# Designing a nanobody against a Dyadobacter CHRD domain-containing protein

The site on this target, a CHRD domain-containing protein from Dyadobacter, mixes hydrophobic side chains with charged residues and exposed strand backbone. A binder must cover the nonpolar surface while satisfying the polar groups it buries. All structures here, and every gain, loss or tie, are computed rather than measured.

Target sequence, possibly a single domain: MAFSCDDHVVPEEPTEEPVTAFTSTSAGLAFNLVIYNYTFGSLGMVPVMEHGIVRVNADVNSVGILPTVDDKKIISNEAAAVKIFGVFEVVTPELKKIYYRPYAILENGNVIYGNVNSIISNP

Starting nanobody (VHH): QVQLVESGGGSVQAGGSLRLSCAASGSTEGIYYMGWFRQAPGKEREGVAALRLDTGDTYYANSVKGRFTVSLDNAKNTVYLQMNSLKPEDTALYYCAAAVVLTESPKRERTGLYWGQGTQVTVSA

In silico complex, binder last:
């Protein structure tokens, strides 16, 4: 009989459970657009409610800026999937050096980020 | 969401002309740009021509100005690329693209980039 006094069996440490994670992030200029690409390498069990790019416009001499979900969001129209995504922003004269990274807001409220990169926006 | 289907590619000799078409279907509201990109083997995809739907403004890569013309038929949700005076360096896979934007607030822009399957253009010397 496998009956136990402590019946709140917590999940054992999962050994191969997938997690939501990004594997690539890049940006390029085309016409008057900044085009961002990012890739989910895997999706975990918690649904992704929102994903896209977070970005900060900074001085061309800036270093080490790390965008968060409190900064400008460029949000994908597509549901999360294991694939490459693209979003874009219209270049304006005030854009100089853009720090960006992909983000995902999960249903439980956690936020997942990918690697930060930067691009010089020169209209 | 938005589906794009290109047609009109083919082989021509240098100096020739081709006209590419791209028909958009699905949820086409909010399309901000429609346009053309191309990718030659071993090169990065580059912008060729685009048209801003709300103003009619057109944009061209320097390498195609004066030779290529982008236009829109609103009634058919179809963008065209008229390519004249073609050169061997125009050889590439040409992709139609649509850029969709909805501004929800100053810090929240919802966007999408949609791509066609591509149509091959080959220009022989």
């Amino acid at each position: 009989m496998a009956f136990s006094c402590d019946d709140h069996v917590v999940p054992e440490e999962p050994t191969e459970e997938p997690v939501t994670a990004f594997t690539s992030t890049s940006a390029g200029l085309a016409f008057n657009l900044v085009i961002y690409n990012y890739t989910f390498g895997s999706l975990g069990m918690v649904p992704v409610m929102e994903h896209g790019i977070v970005r900060v416009n900074a001085d061309v001499n800036s270093v080490g800026i790390l965008p968060t979900v409190d900064d400008k969001k460029i949000i994908s129209n597509e549901a999360a999937a294991v694939k490459i995504f693209g979003v874009f922003e219209v270049v304006t004269p005030e854009l100089k050096k853009i720090y960006y990274r992909p983000y995902a807001i999960l249903e439980n409220g956690n936020v997942i980020y990918g690697n930060v990169n930067s691009i010089i926006s020169n209209p | 969401q938005v589906q794009l289907v290109e047609s009109g590619g083919g082989s021509v000799q240098a100096g020739g002309s081709l006209r590419l078409s791209c028909a958009a279907s699905g949820s086409t509201e909010g399309i901000y740009y429609m346009g053309w990109f191309r990718q030659a083997p071993g090169k990065e995809r580059e912008g060729v021509a685009a048209l801003r739907l709300d103003t009619g403004d057109t944009y061209y890569a320097n390498s195609v100005k004066g030779r290529f013309t982008v236009s829109l038929d609103n009634a058919k949700n179809t963008v065209y690329l008229q390519m004249n005076s073609l050169k061997p360096e125009d050889t590439a896979l040409y992709y139609c693209a649509a850029a969709v934007v909805l501004t929800e607030s100053p810090k929240r822009e919802r966007t999408g980039l949609y791509w066609g399957q591509g149509t091959q253009v080959t220009v022989s010397a």

Numbering runs sequentially along each chain, without an antibody scheme. Each variant is made from, and compared with, the incumbent, the best design so far.

## 1. R110A

Binder Arg110, in CDR3, lies against target Ile75 and Asn77. With alanine there, the variant ranks about level and is not kept. Ala110 meets target Lys73 and Ile75 in a shifted pose, so the arginine's charge appears dispensable.

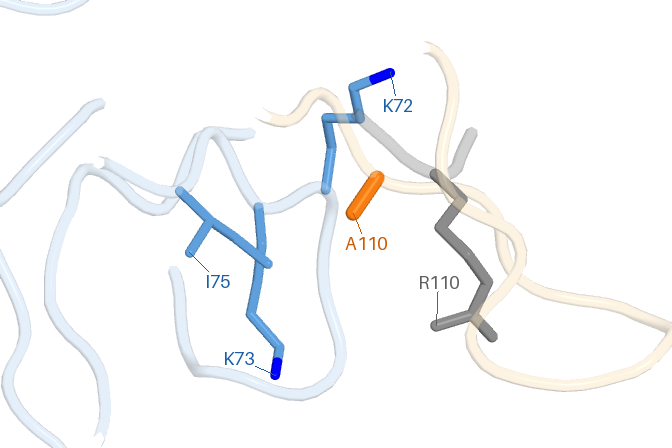
R110A near target Lys72, Lys73 and Ile75 (blue), with the old side chain (gray) overlaid on the pose of the new (orange). Throughout, dashed lines are the polar contacts of just the one model drawn; the discussion ignores those that don't recur across predictions.

## 2. R110L + T111I

Arg110 changes along with binder Thr111, which contacts target Ile74 and Phe88 and hydrogen-bonds to the backbone of Ile75, Asn77 and Phe88. The pair ranks far lower. No reliable pose emerges; losing the threonine hydroxyl is a possible cause, but neither substitution is isolated.

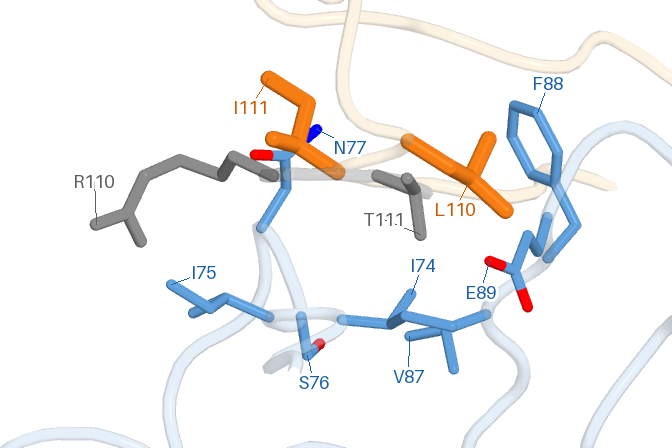
R110L + T111I placed on the earlier pose, near target Ile75, Asn77 and Phe88.

## 3. P106G + G112Y

In CDR3, Pro106 only grazes target Lys72, and Gly112 brushes target Asn77, Gly86 and Phe88. This variant ranks lower. Tyr112 reaches target Ile75, Gly106 makes no lasting contact, and the pose moves. Removing a proline and a glycine may alter the loop's preferred shape.

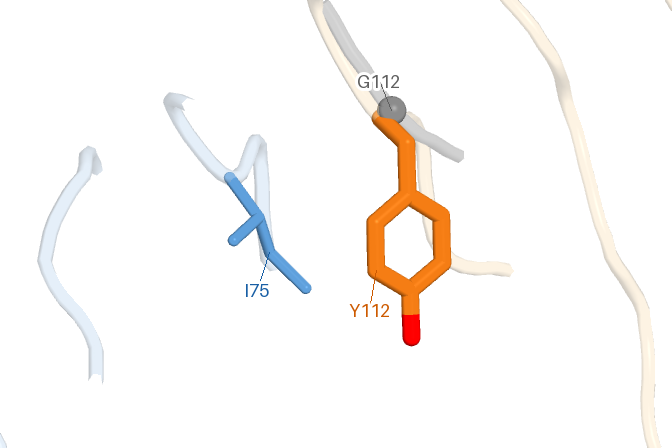
G112Y beside target Ile75, with the old binder overlaid on the new pose.

## 4. E109L + G112N

Binder Glu109 forms a salt bridge with target Lys72 and pairs with the backbone of Lys73 and Ile75. Replacing it and the lightly engaged Gly112 gives a far lower rank. Leu109 ends up against target Asn37 and Tyr38, while Asn112 finds no steady partner. The lost strand pairing probably matters, whichever substitution triggers it.

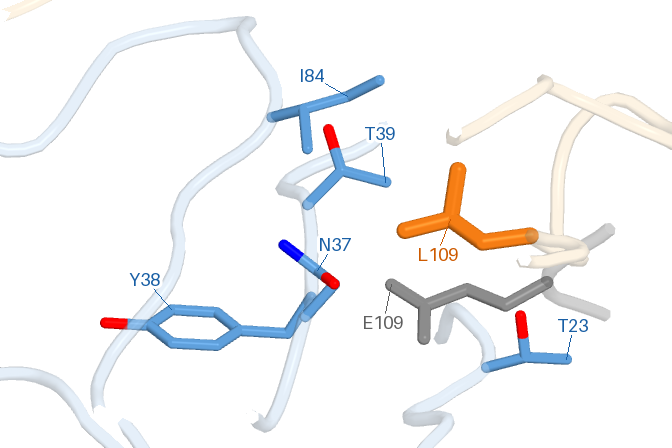
E109L near target Asn37 and Tyr38, with the old binder overlaid on the new pose.

## 5. Y32S

Tyr32 of CDR1 rests on target Val90. Serine leaves the rank essentially unchanged and is not adopted. It merely skims target Phe88, suggesting that the ring contributes little.

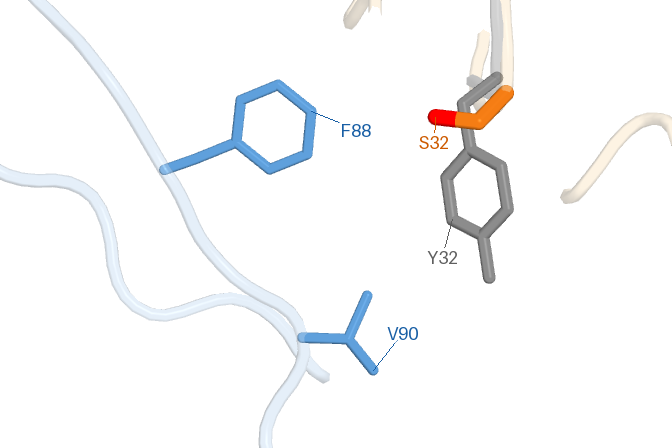
Y32S with target Phe88 and Val90.

## 6. R110Y + G112I

Binder Arg110, on target Ile75 and Asn77, changes together with Gly112 at the fringe of the interface. The result is a near tie, and the starting design stays. In a shifted pose, both new residues touch target Ile75, and Tyr110 also meets target Lys73. Bulk at 112 thus seems tolerable.

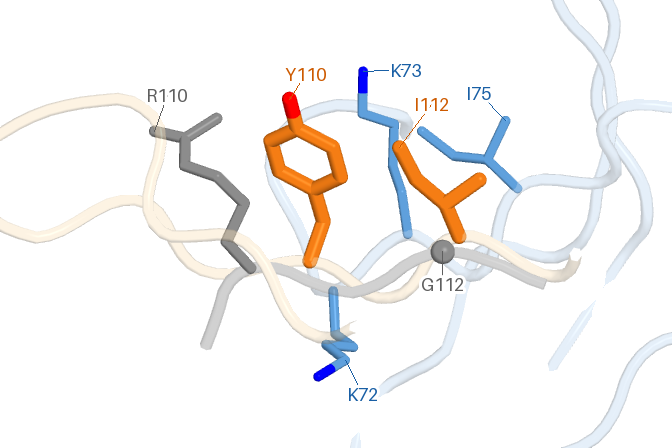
R110Y + G112I near target Lys73 and Ile75, with the old binder overlaid on the new pose.

## 7. R110N

Asparagine replaces the same arginine over target Ile75 and Asn77. The variant ranks lower. Asn110 retains only the Ile75 contact, but alanine also gives up target Asn77 without penalty. A short polar amide may be a poor fit for a strand lying against isoleucine.

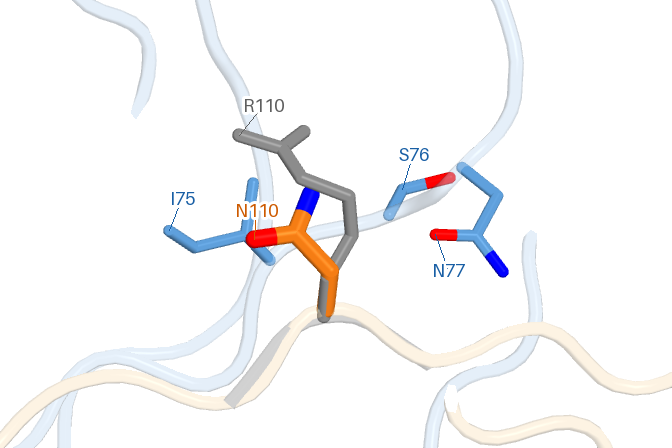
R110N with target Ile75, Ser76 and Asn77.

## 8. R108W + E109L

Binder Arg108 touches target Ile75 and forms a salt bridge with Glu50, but sits near the target's positive Lys73; binder Glu109 bridges to target Lys72. The variant ranks higher and becomes the incumbent.

Trp108 lies on target Lys73 and Ile75, while Leu109 keeps the backbone pairing and touches target Glu89. Broader packing and relief of charge repulsion may outweigh the lost salt bridges. Leucine at 109, also present in variant 4, is therefore compatible with the pairing.

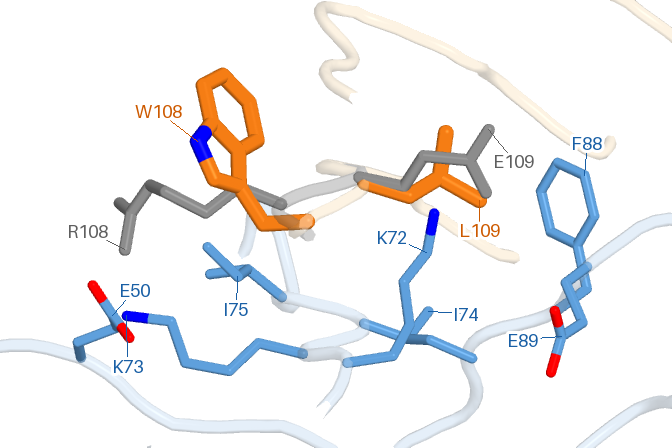
R108W + E109L with target Glu50, Lys72, Lys73, Ile75 and Glu89.

## 9. A99F

Ala99, near the start of CDR3, touches only target Phe88. Phenylalanine ranks higher and is carried forward. Its ring spans target Leu33, Ile35 and Phe88, probably filling hydrophobic space that a methyl group leaves open. As the sole substitution, it earns the credit.

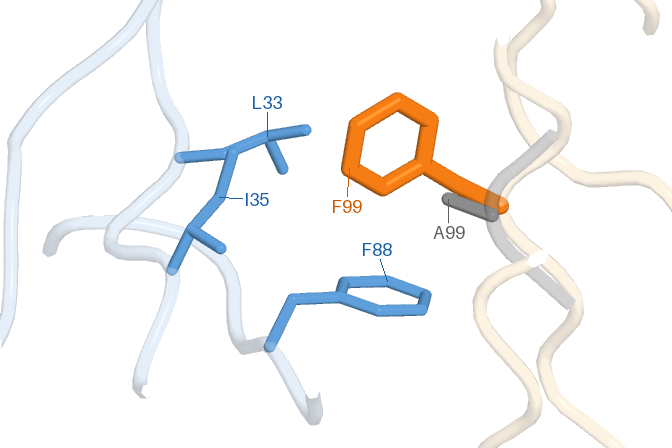
A99F with target Leu33, Ile35 and Phe88.

## 10. K107Y

Binder Lys107 hydrogen-bonds to the backbone of target Asp70 and pairs, main chain to main chain, with target Lys73. Tyrosine ranks about the same, so lysine stays. The pairing survives without the Asp70 bond, which appears to matter little.

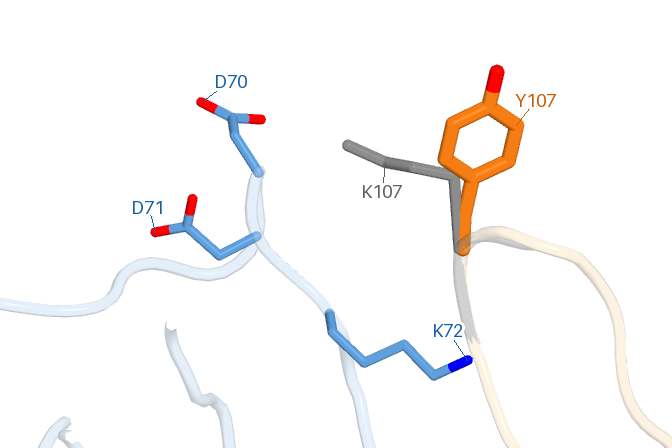
K107Y with target Asp70, Asp71 and Lys72.

## 11. F99I + L102A

Binder Phe99 covers target Leu33, Ile35 and Phe88, and Leu102 of CDR3 leans on target Asn77. Together the substitutions rank far lower. Ile99 reaches only Phe88, and Ala102 has no stable contact. Reduced packing is the likely cost, though its division between the positions is unknown.

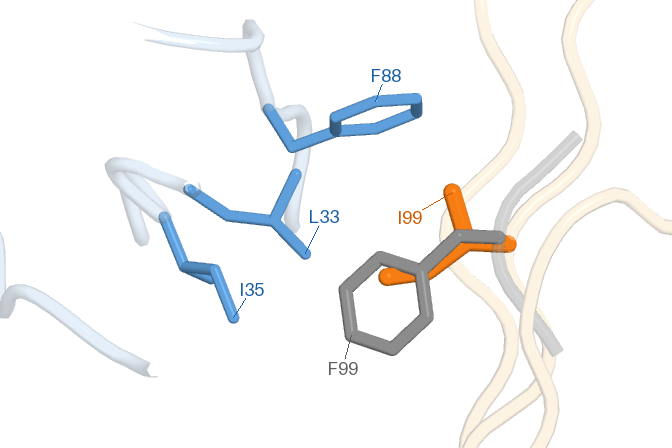
F99I with target Leu33, Ile35 and Phe88.

## 12. V101L + L109E

In CDR3, Val101 contacts target Phe88 and Leu109 contacts target Glu89. The rank hardly moves, and the incumbent stands. Leu101 scarcely reaches Phe88, while Glu109 regains the salt bridge to target Lys72 but approaches the negative Glu89, effects that may cancel. This hints, without isolating it, that Trp108 drives the gain in variant 8.

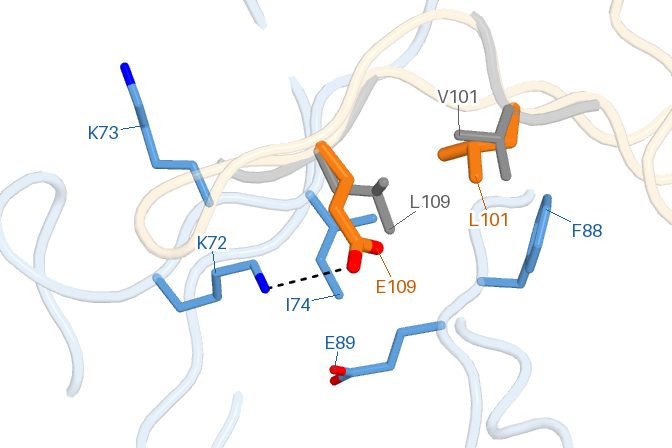
V101L + L109E with target Lys72, Phe88 and Glu89.

## 13. F99W + K107D

These substitutions enlarge binder Phe99, on the hydrophobic patch, and reverse the charge of Lys107, which bonds to target Asp70. The variant ranks far lower. Trp99 adds target Phe31 to its contacts, but binder Phe37 loses target Ile35, and Asp107 keeps only the backbone pairing. The indole may crowd the patch, or target Asp70 and Asp71 may repel the new carboxylate.

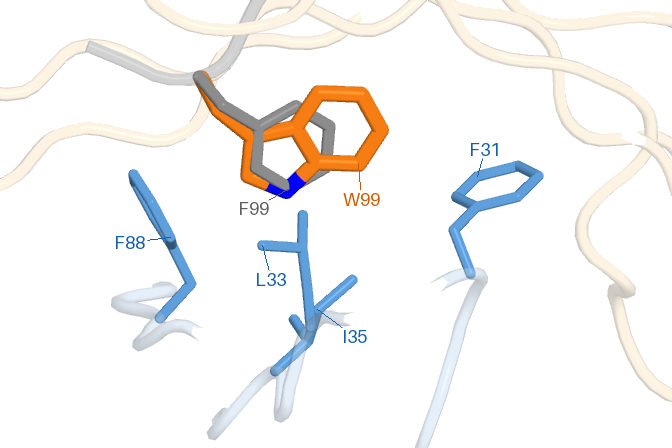
F99W with target Phe31, Leu33, Ile35 and Phe88.

## 14. F99L + T111D

Binder Phe99 and Thr111 both touch target Phe88, and the threonine also pairs with target Ile75 and Asn77. A far lower rank follows. The pose is too uncertain to read, although losing the ring and placing a charge beside nonpolar surface could each be costly.

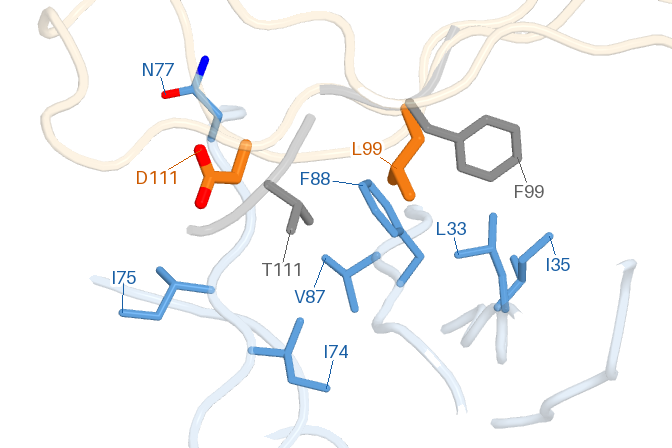
F99L + T111D placed on the earlier pose, near target Leu33, Ile75 and Phe88.

## 15. A50L + L109V

Ala50 of CDR2 touches target Phe31, while binder Leu109 sits in the paired strand against target Glu89. This combination ranks higher and takes over as incumbent. Leu50 contacts both target Phe31 and Leu33; Val109 keeps the pairing and meets target Ile74. Wider hydrophobic coverage and valine's preference for strands are both plausible contributors.

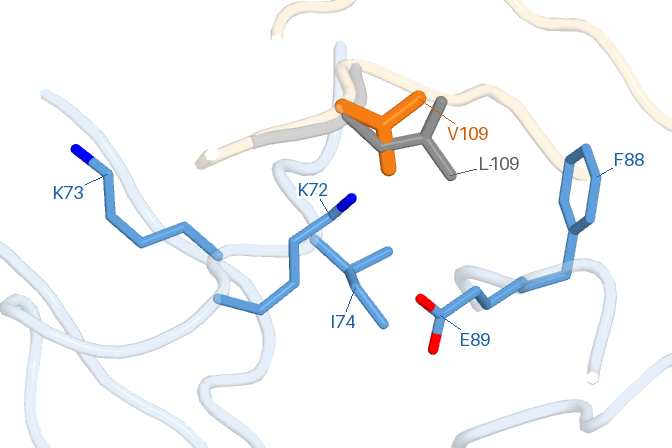
L109V with target Lys73, Ile74 and Glu89.

## 16. F99I + Y114P

Binder Phe99 occupies the hydrophobic patch, and Tyr114, at the end of CDR3, hydrogen-bonds to target Asn77. Changing both ranks far lower. No trustworthy pose is available to explain it. Proline may distort the base of the loop, and isoleucine may again cover too little of the patch.

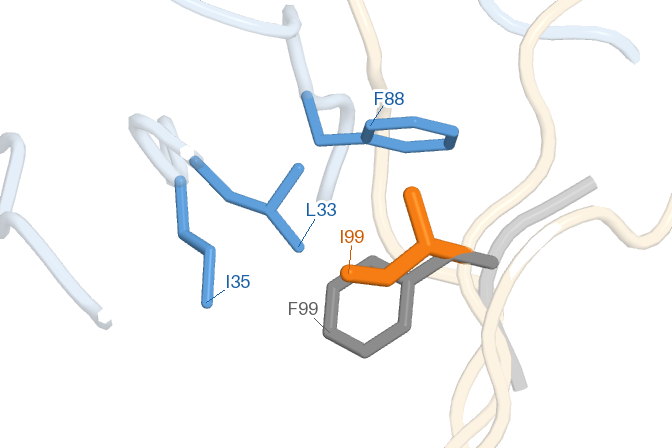
F99I placed on the earlier pose, near target Leu33, Ile35 and Phe88.

## 17. R110I

Binder Arg110 still lies along target Ile75 and Asn77. Isoleucine ranks on a par with it and is not retained. Both contacts persist, consistent with a position that needs no charge.

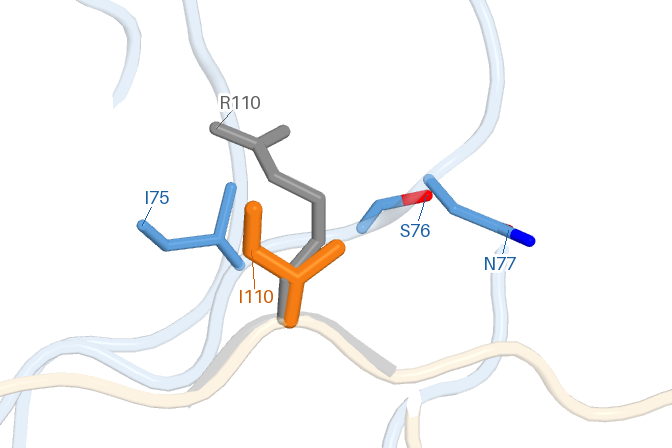
R110I with target Ile75, Ser76 and Asn77.

## 18. Y33T + L50N

Tyr33 of CDR1 hydrogen-bonds to target Asn32 and touches Leu33; binder Leu50 covers target Phe31 and Leu33. The variant ranks roughly even, leaving the incumbent in place. Thr33 only brushes Leu33, and Asn50 keeps just Phe31. Compensation may come from binder Tyr32 regaining target Val90 and binder Tyr59 bonding to target Asn32.

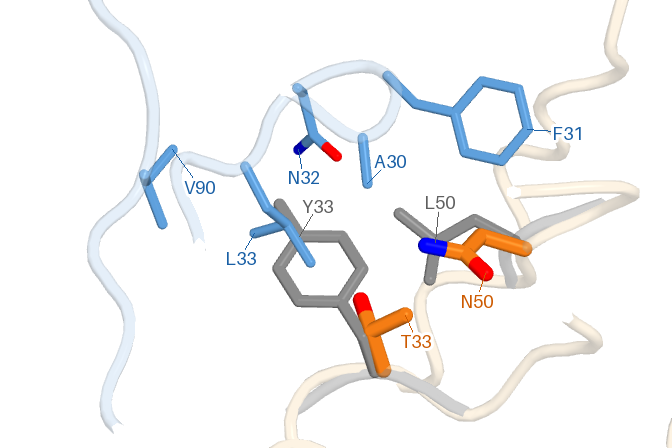
Y33T + L50N with target Phe31, Asn32, Leu33 and Val90.

## The final design

The best design is variant 15, carrying A50L + A99F + R108W + E109V. It ranks far higher than the start, and its interface is predicted with confidence.

Final sequence: QVQLVESGGGSVQAGGSLRLSCAASGSTEGIYYMGWFRQAPGKEREGVALLRLDTGDTYYANSVKGRFTVSLDNAKNTVYLQMNSLKPEDTALYYCAAFVVLTESPKWVRTGLYWGQGTQVTVSA

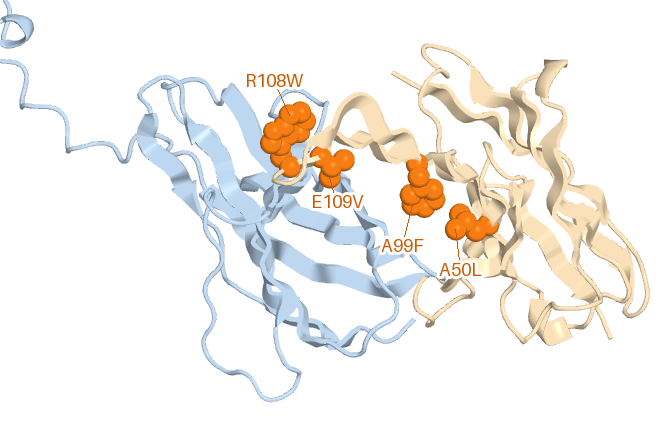
The final complex, with the target pale blue, the binder pale orange and substituted side chains as orange spheres.

## What this target wants from a binder

The predictions favor a CDR3 whose residues 107, 109 and 111 pair with the backbone of target Lys73, Ile75 and Asn77. Along that strand, the best design has tryptophan at 108, valine at 109 and threonine at 111, and does without the original salt bridges. Position 110 accepts arginine, alanine or isoleucine.

The clearest predicted preference is phenylalanine at binder position 99, covering target Leu33, Ile35 and Phe88. Binder Phe37, Leu50 and Tyr59 extend the coverage toward target Ala30 and Phe31, although position 50, like 32 and 33, appears tolerant.

The predictions disfavor asparagine at 110. Every variant that replaces Phe99 or Thr111 ranks far lower, as do those with aspartate at 107, asparagine at 112 or proline at 114. These are best avoided, bearing in mind that each comes with a second substitution.